An antibody Fv against a Tetrasphaera NAD(P)-dependent oxidoreductase

This site posed a problem of mixed chemistry: arginine-rich loops lay beside acidic helices, with small hydrophobic patches and exposed backbone among them. An antibody had to accommodate both kinds of charge while covering the surface between. All structures and changes in binding described here came from prediction, not experiment.

Target: MSQPDYPITLDVTGRRVLVVGAGPVAERRIRRLLNSAALVDVVAPTATEGIAALADSGSLRWREREFEIEDLVSPRRAWLVHAATGIAGVDDLVGNTAAAEAIWCVRAGDSAKSAAWMPAVGVGRGAADGVQVAVTGGADPPRAPA

Starting Fv: VH: QVQLVQSGAEVKKPGASVKVSCKASGYTSTSYAIHWVRQAPGQGLEYMGWIYSYSGATNYAQKFQGRVTMTRDTSISTVYMEVRRLRSDDTAVYYCATNLDDKDVWGQGTLVTVSS VL: DIVMTQSPSSLSASVGDRVTITCRASQNISRWLHWYQHEPGKAPKLLIYAASILQGGVTSRFSGSGSGTDFTLTISTLQPEDFATYYCLQDWPEPLTFGGGTKVDIK

Structure prediction before any mutation:
Amino acid sequence: MSQPDYPITLDVTGRRVLVVGAGPVAERRIRRLLNSAALVDVVAPTATEGIAALADSGSLRWREREFEIEDLVSPRRAWLVHAATGIAGVDDLVGNTAAAEAIWCVRAGDSAKSAAWMPAVGVGRGAADGVQVAVTGGADPPRAPA
Amino acid sequence: QVQLVQSGAEVKKPGASVKVSCKASGYTSTSYAIHWVRQAPGQGLEYMGWIYSYSGATNYAQKFQGRVTMTRDTSISTVYMEVRRLRSDDTAVYYCATNLDDKDVWGQGTLVTVSS
Amino acid sequence: DIVMTQSPSSLSASVGDRVTITCRASQNISRWLHWYQHEPGKAPKLLIYAASILQGGVTSRFSGSGSGTDFTLTISTLQPEDFATYYCLQDWPEPLTFGGGTKVDIK
């Protein structure tokens, strides 16, 4: 089923992280990214009330439209992208373009197509390039303890 | 490591066009948004727009819409920026730049002089 | 378009001085503010990204602070190689916009 993983811890402080999709799964990932001081850039035509409130307060940027492949490289190249629309065609486009750009992509709900996965929580403070990445055999990684 | 190498300086008359090239070298399979920025003598930096070399898509700052065209030739890893209907106030050093993760890569600049 | 207002437009300083440059955005841009150094005859060089994070290979004499609309670049102990023009750049909404620049000259 699974191959041996190479877990790493990613320091996203001040890095542009693109999130494609703005549903409840996206919101959970966004809050983790904001807690890690990433510059969060969200692309989706609609968003949860939580994401909209974060955008209104200036905590993140919300581009209220559909994803375009240029979003991976403009205004700056994304350090990491989350494909979290739940629409396989869109999430595939994000993942395939990210692979072509050598950008790490985390896919919600499809570990077989992801080049990176969100681990059960260990908030990484690694050296400049530390990322914790885990591959699971299942669709639901464990929730991190508080 | 990506390097951006621009074409040489040009002198043009008002009403002409100029086409500046920006070649990415040092790697064979990289795709970038290439941004163009200019600086007129005694002035600050002015953002012009970008081209995404992978798709050929462009985005132009409003001031340059209609006079500037950006294109690419992926076979030689080169993007081009063309300014048409040149005026004396288009005299500037033109820079290309790419967005890499934690590195800025800029071309060396191309002086375009527009004089009668 | 977002207007980025830099102050001062120029200053004169001596080697060893502490230099402070400010940049104000016409609207909230969070931390999407970057500082560049531009020496005559060279391409611009990124110093600080995300308002406060030092770019790799840049001397720690440079520091940045601020969020929202007001941002500061500080050079703690000015060196001969620091005499240049400094620009802030915002990339919150398109189009990207630079501040007007701050020229730091030898006193």
């Amino acid at each position: 089923m699974s191959q041996p993983d190479y877990p790493i811890t990613l320091d996203v402080t001040g890095r542009r992280v693109l999130v494609v999709g703005a549903g409840p799964v996206a919101e959970r990932r966004i809050r983790r990214l904001l807690n890690s001081a990433a510059l969060v850039d969200v692309v989706a035509p609609t968003a949860t009330e939580g994401i909209a409130a974060l955008a209104d307060s200036g905590s993140l940027r919300w581009r209220e439209r559909e994803f375009e492949i240029e979003d991976l490289v403009s205004p700056r190249r994304a350090w990491l992208v989350h494909a979290a629309t739940g629409i396989a065609g869109v999430d595939d486009l994000v993942g395939n373009t990210a692979a072509a750009e050598a950008i790490w992509c985390v896919r919600a709900g499809d570990s077989a197509k992801s080049a990176a996965w969100m681990p059960a929580v260990g908030v990484g403070r690694g050296a400049a390039d530390g990322v914790q990445v885990a591959v699971t055999g299942g669709a639901d990684p464990p929730r991190a303890p508080a | 490591q990506v390097q951006l190498v621009q074409s040489g300086a040009e002198v043009k008359k008002p009403g002409a066009s100029v086409k500046v090239s920006c070649k990415a070298s040092g790697y064979t399979s990289t795709s970038y948004a290439i941004h163009w920025v200019r600086q007129a003598p005694g002035q600050g930096l002015e953002y012009m727009g970008w081209i995404y070399s992978y798709s050929g898509a462009t985005n132009y700052a409003q001031k340059f819409q209609g006079r500037v065209t950006m294109t690419r030739d992926t076979s030689i890893s080169t993007v081009y920026m063309e300014v048409r209907r040149l005026r004396s106030d288009d005299t500037a050093v033109y820079y290309c730049a790419t967005n890499l993760d934690d590195k800025d890569v800029w071309g060396q600049g191309t002086l375009v002089t527009v004089s009668s | 378009d977002i207007v980025m207002t830099q102050s001062p437009s120029s200053l004169s300083a001596s080697v060893g001085d502490r230099v402070t440059i400010t940049c104000r955005a016409s609207q909230n841009i969070s931390r999407w503010l970057h500082w560049y150094q531009h020496e005559p005859g060279k391409a611009p060089k990124l110093l600080i990204y995300a308002a406060s994070i030092l770019q790799g290979g840049v001397t720690s004499r440079f520091s940045g602070s601020g969020s929202g609309t007001d941002f500061t670049l500080t050079i703690s102990t000015l060196q001969p190689e620091d005499f240049a023009t400094y620009y802030c750049l915002q990339d919150w909404p398109e189009p990207l916009t630079f501040g007007g620049g701050t020229k730091v000259d030898i006193k």

Antibody residues carry HC (heavy chain) or LC (light chain), and unprefixed residues are the target's. Numbering runs sequentially along each chain. Each design was made from and compared with the working design, the best so far.

Design 1. HC Y52K with LC I53H was disfavored by the calculation. The CDR-H2 tyrosine had covered I69, E70, V73 and E101, hydrogen-bonding to E101. Lysine kept only E70 of these and formed salt bridges with E68 and D71, but approached the like-charged R65. The CDR-L2 histidine met T13 and G14 as isoleucine had. The new ion pairs apparently could not replace the ring.

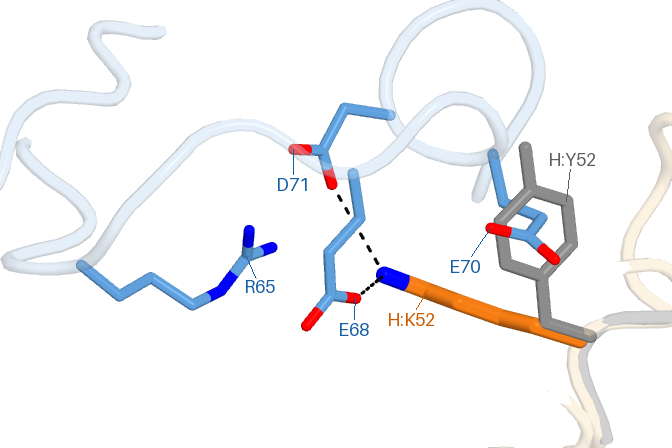
HC Y52K near R65, E68, E70 and D71, with the old side chain gray, the new one orange and target residues blue. In every panel, a dashed line is a polar contact in that particular model; the text counts only contacts that most of the models share.

Design 2. The calculation favored HC L100N with LC E94D, and this became the working design. In CDR-H3, asparagine reached R77 where leucine had made no lasting contact. Nearby, HC N99 gained a backbone hydrogen bond to R77 and HC D101 a salt bridge with R15. The shorter CDR-L3 acid lost its hydrogen bond to S74, so the benefit plausibly came from CDR-H3.

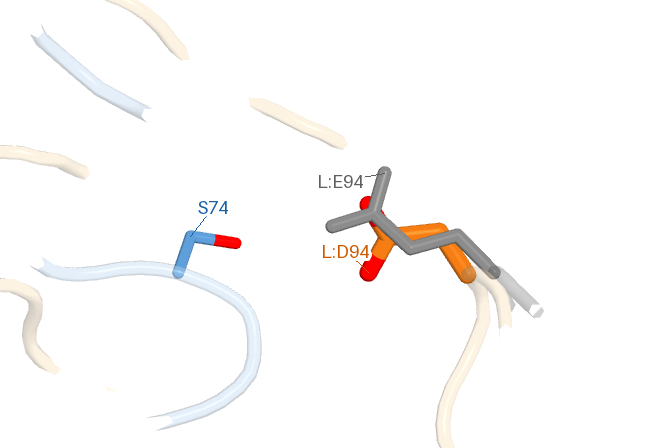
LC E94D beside S74.

Design 3. HC Y54F with LC D91T was disfavored. Phenylalanine preserved the CDR-H2 contact with I69. Threonine in CDR-L3 still rested against P75 but could not keep the aspartate's salt bridge with R76, and LC H34 lost its hydrogen bond to that arginine. Removing the charge seemed the likelier cost.

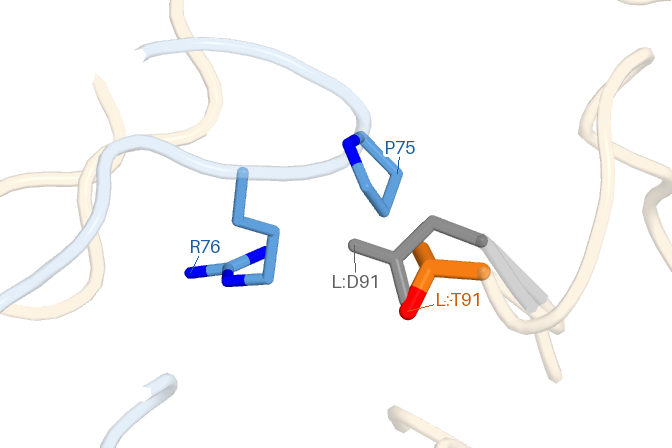
LC D91T with P75 and R76.

Design 4. LC S30R and LC R31N, both in CDR-L1, were strongly disfavored. The new arginine exchanged serine's hydrogen bond to the G58 backbone for one to S59. The original arginine had bonded to the backbone of A37 and A38 and lain along L39, whereas asparagine only grazed L39, probably lacking the reach. HC N99 also lost its bonds to P75 and R77.

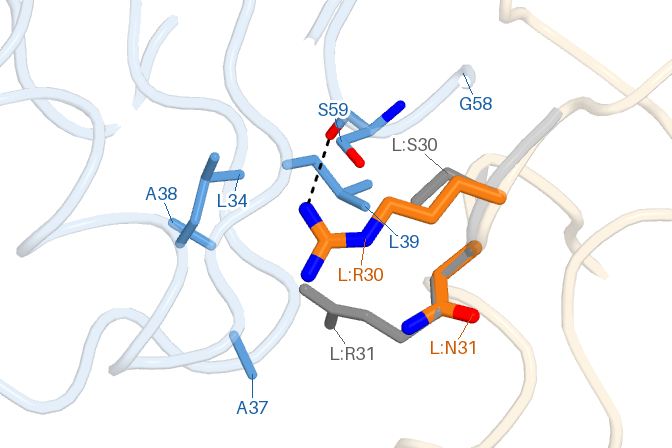
LC S30R and LC R31N near A37, A38, L39, G58 and S59.

Design 5. Combining LC Y49S with LC D91G was heavily disfavored by the calculation. The framework tyrosine had covered G14 and R15 and hydrogen-bonded to R15, while serine made no persistent contact. Glycine gave up the P75 contact and the R76 salt bridge. HC D104 paired with R76 instead, which evidently did not compensate.

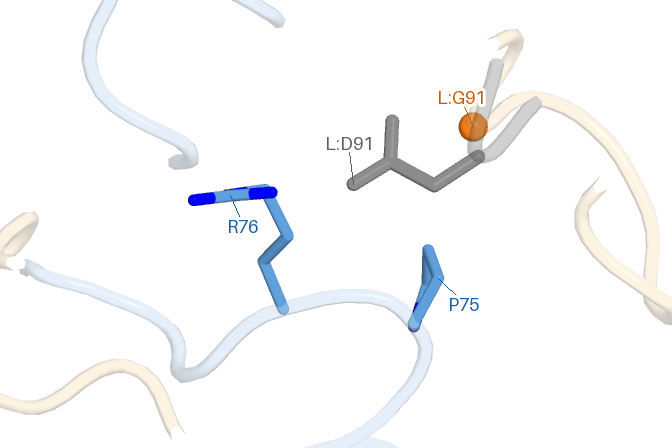
LC D91G with P75 and R76.

Design 6. The calculation disfavored HC S31E with HC D101Q. In CDR-H1, serine's backbone bond to E101 gave way to an acid beside an acid. In CDR-H3, glutamine bonded to the R16 backbone but forfeited the R15 salt bridge. Either electrostatic change could have been responsible.

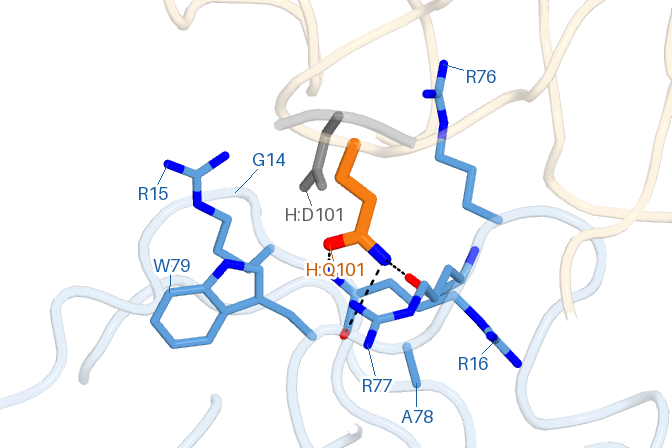
HC D101Q among R15, R16 and R76.

Design 7. HC Y52F with HC D102E was strongly disfavored. Without the hydroxyl, the ring lost its hydrogen bond to E101, and it also left I69. The longer CDR-H3 acid bridged to R15, which aspartate had only brushed, but HC D101 lost its own bridge there. With that charge pairing merely traded, suspicion fell on the missing hydroxyl.

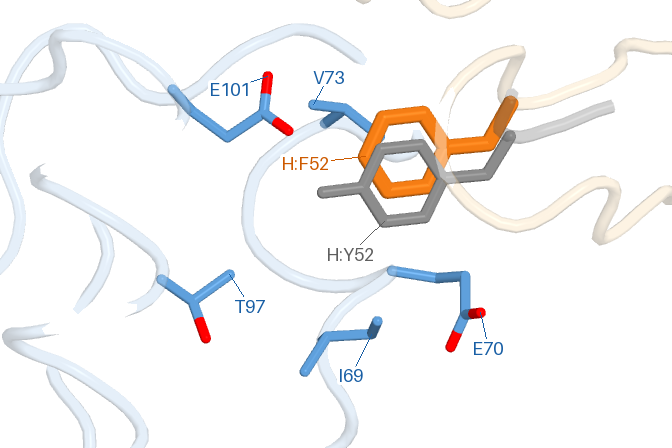
HC Y52F against I69, E70, V73 and E101.

Design 8. HC Y27F left the prediction essentially unchanged and was not kept. Neither ring at this CDR-H1 position engaged the target consistently, so the hydroxyl presumably had little to contribute.

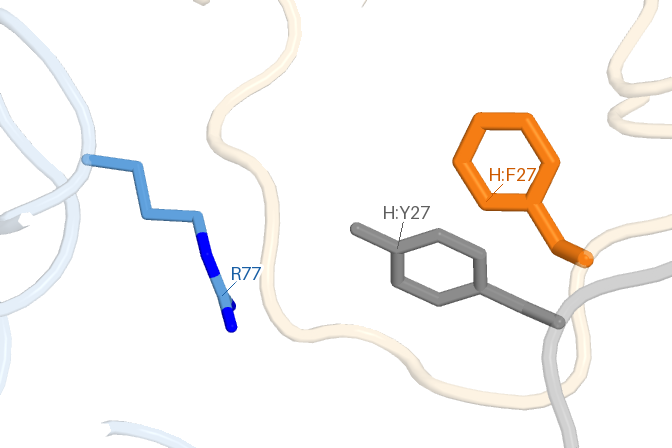
HC Y27F with R77.

Design 9. HC S55M was disfavored. The CDR-H2 serine had hydrogen-bonded to E70, whereas methionine leaned on I69, and the HC D101 bridge to R15 disappeared. A small polar partner appeared to suit this acidic spot better than extra hydrophobic contact.

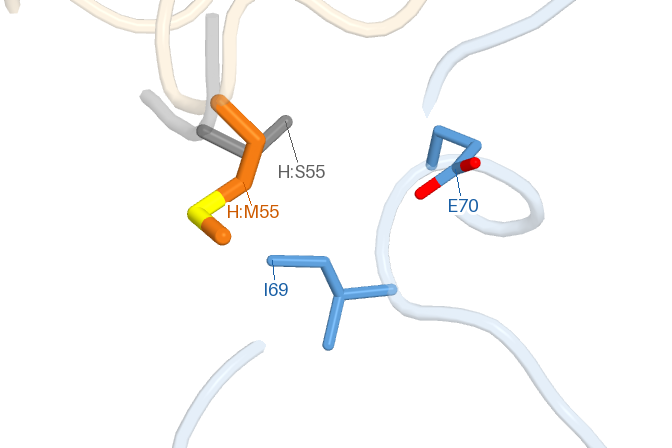
HC S55M beside I69 and E70.

Design 10. The pair HC W50Y and LC S30A was disfavored by the calculation. The CDR-H2 tryptophan had spanned E70 and S74, hydrogen-bonding to S74; tyrosine only touched S74. Alanine, lacking a hydroxyl, lost the bond to the G58 backbone. Each swap removed a polar link, and their costs could not be separated.

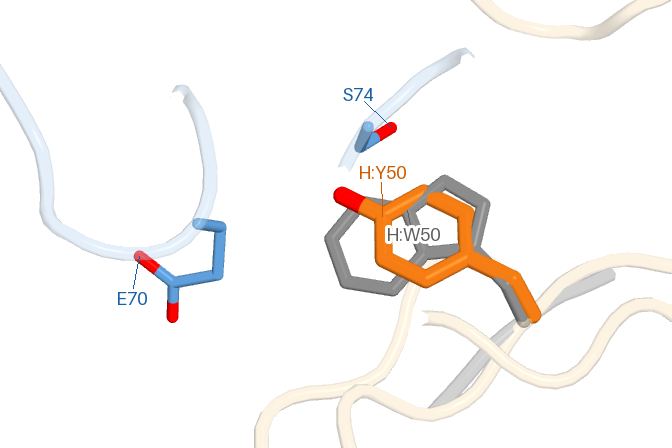
HC W50Y with E70 and S74.

Design 11. On its own, LC W92Q was strongly disfavored. This CDR-L3 tryptophan had lain against L60 and R61, its backbone bonded to R61. Glutamine retained only a contact with R61. CDR-H3 also lost links to P75 and R77, suggesting that the large ring helped seat the whole Fv.

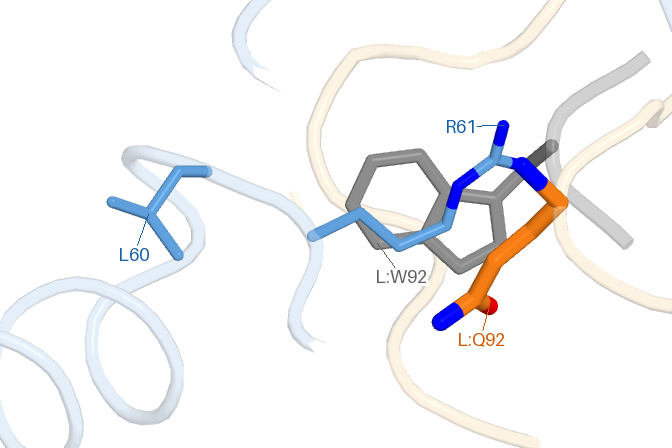
LC W92Q against L60 and R61.

Design 12. The calculation disfavored HC Y54W with LC W92Y. Tyrosine preserved the CDR-L3 contacts and added a hydrogen bond to the L60 backbone. The CDR-H2 tryptophan, however, lost I69, and neighboring HC Y52 lay less closely against E101. That pointed toward excess bulk in CDR-H2, though it did not clear the tyrosine.

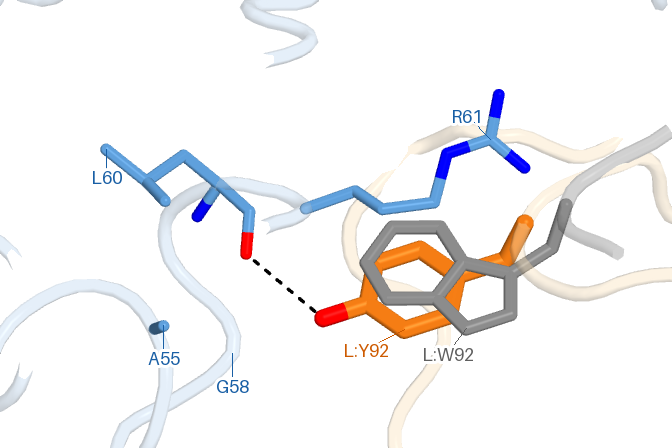
LC W92Y near G58, L60 and R61.

Design 13. HC W50E was disfavored. Glutamate still hydrogen-bonded to S74 but no longer covered E70, and HC Y52 lost its hold on E101. Since tyrosine had also missed E70, the indole's breadth probably mattered more than the S74 bond.

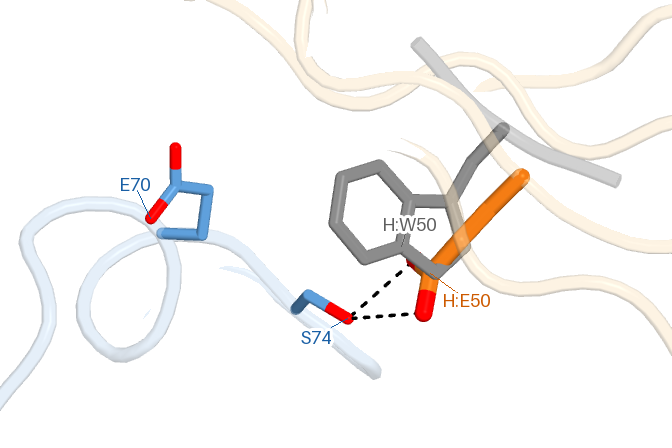
HC W50E with E70 and S74.

Design 14. LC W32M was disfavored by the calculation. The CDR-L1 tryptophan had stretched across R16, L39 and D41 on the target's strands, while methionine reached only L39, and LC S30 lost its bond to G58. Hydrophobicity without a broad, flat face seemed insufficient.

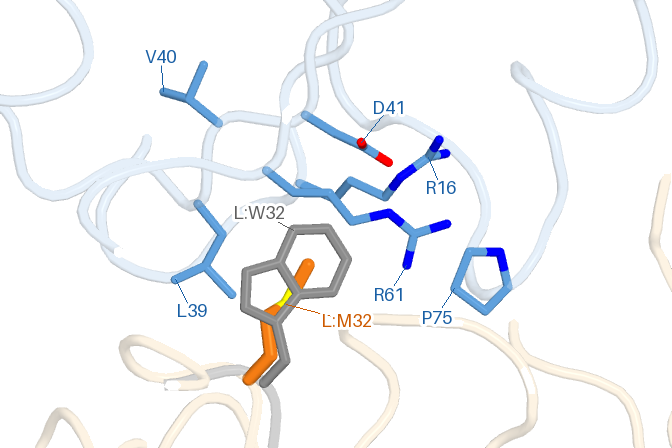
LC W32M over R16, L39 and D41.

Design 15. HC N100D was favored and carried into the working design. Aspartate lay against R77 as asparagine had, HC D102 gained a hydrogen bond to W79, and HC W50 lost its bond to S74. No salt bridge with R77 appeared, so general attraction to the arginine cluster was a plausible explanation.

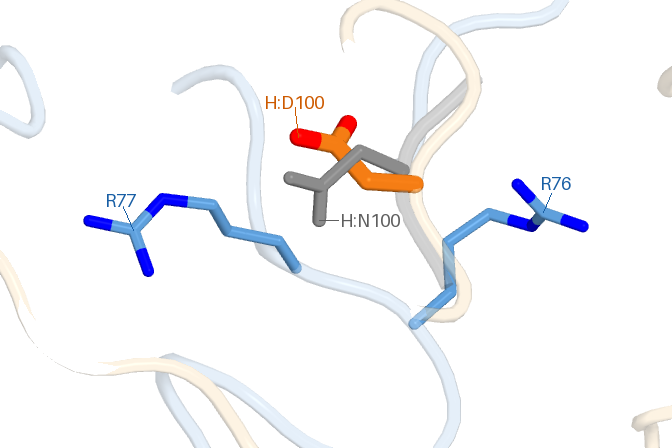
HC N100D near R76 and R77.

Design 16. The calculation favored LC S30N with LC I53M, and both swaps were kept. Asparagine bonded to the backbone of S59 as well as G58, extending what serine had done. Methionine settled against T13, which isoleucine had by then only skimmed, and HC D101 gained a salt bridge with R76. Either swap could have supplied the benefit.

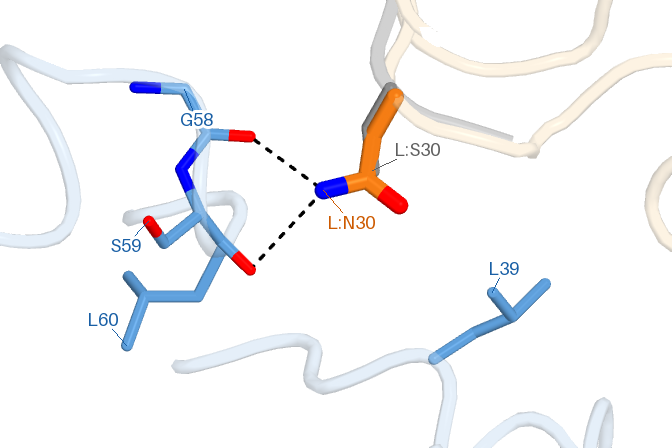
LC S30N beside G58 and S59.

Design 16 was the best overall, strongly favored over the start and with a confidently predicted interface. It carried HC L100D, LC S30N, LC I53M and LC E94D.

Final Fv: VH: QVQLVQSGAEVKKPGASVKVSCKASGYTSTSYAIHWVRQAPGQGLEYMGWIYSYSGATNYAQKFQGRVTMTRDTSISTVYMEVRRLRSDDTAVYYCATNDDDKDVWGQGTLVTVSS VL: DIVMTQSPSSLSASVGDRVTITCRASQNINRWLHWYQHEPGKAPKLLIYAASMLQGGVTSRFSGSGSGTDFTLTISTLQPEDFATYYCLQDWPDPLTFGGGTKVDIK

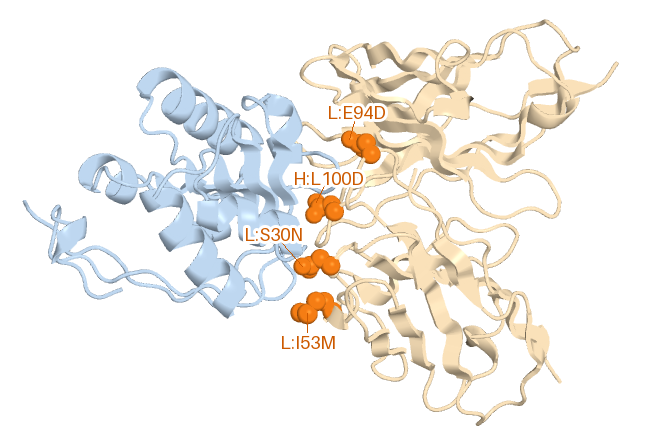
The final complex, with the target pale blue, the Fv pale orange and side chains that differ from the start as orange spheres.

For this target, the predictions favored acids facing the arginine cluster: aspartates at HC 100, HC 101, HC 102 and LC 91 around R15, R76 and R77. They favored broad aromatics elsewhere, with tryptophan at LC 92 over L60 and R61, at LC 32 over L39, and at HC 50 over E70 and S74. Tyrosines at HC 52 and LC 49 combined coverage with hydrogen bonds to E101 and R15. Exposed backbone suited LC N30 and the long LC R31, while E70 suited the small HC S55.

The changes to avoid, according to the calculation, were replacing the tryptophans with nonaromatic side chains and, less certainly because they came in pairs, neutralizing the acids, shortening LC R31, removing the HC Y52 hydroxyl or placing an acid beside E101.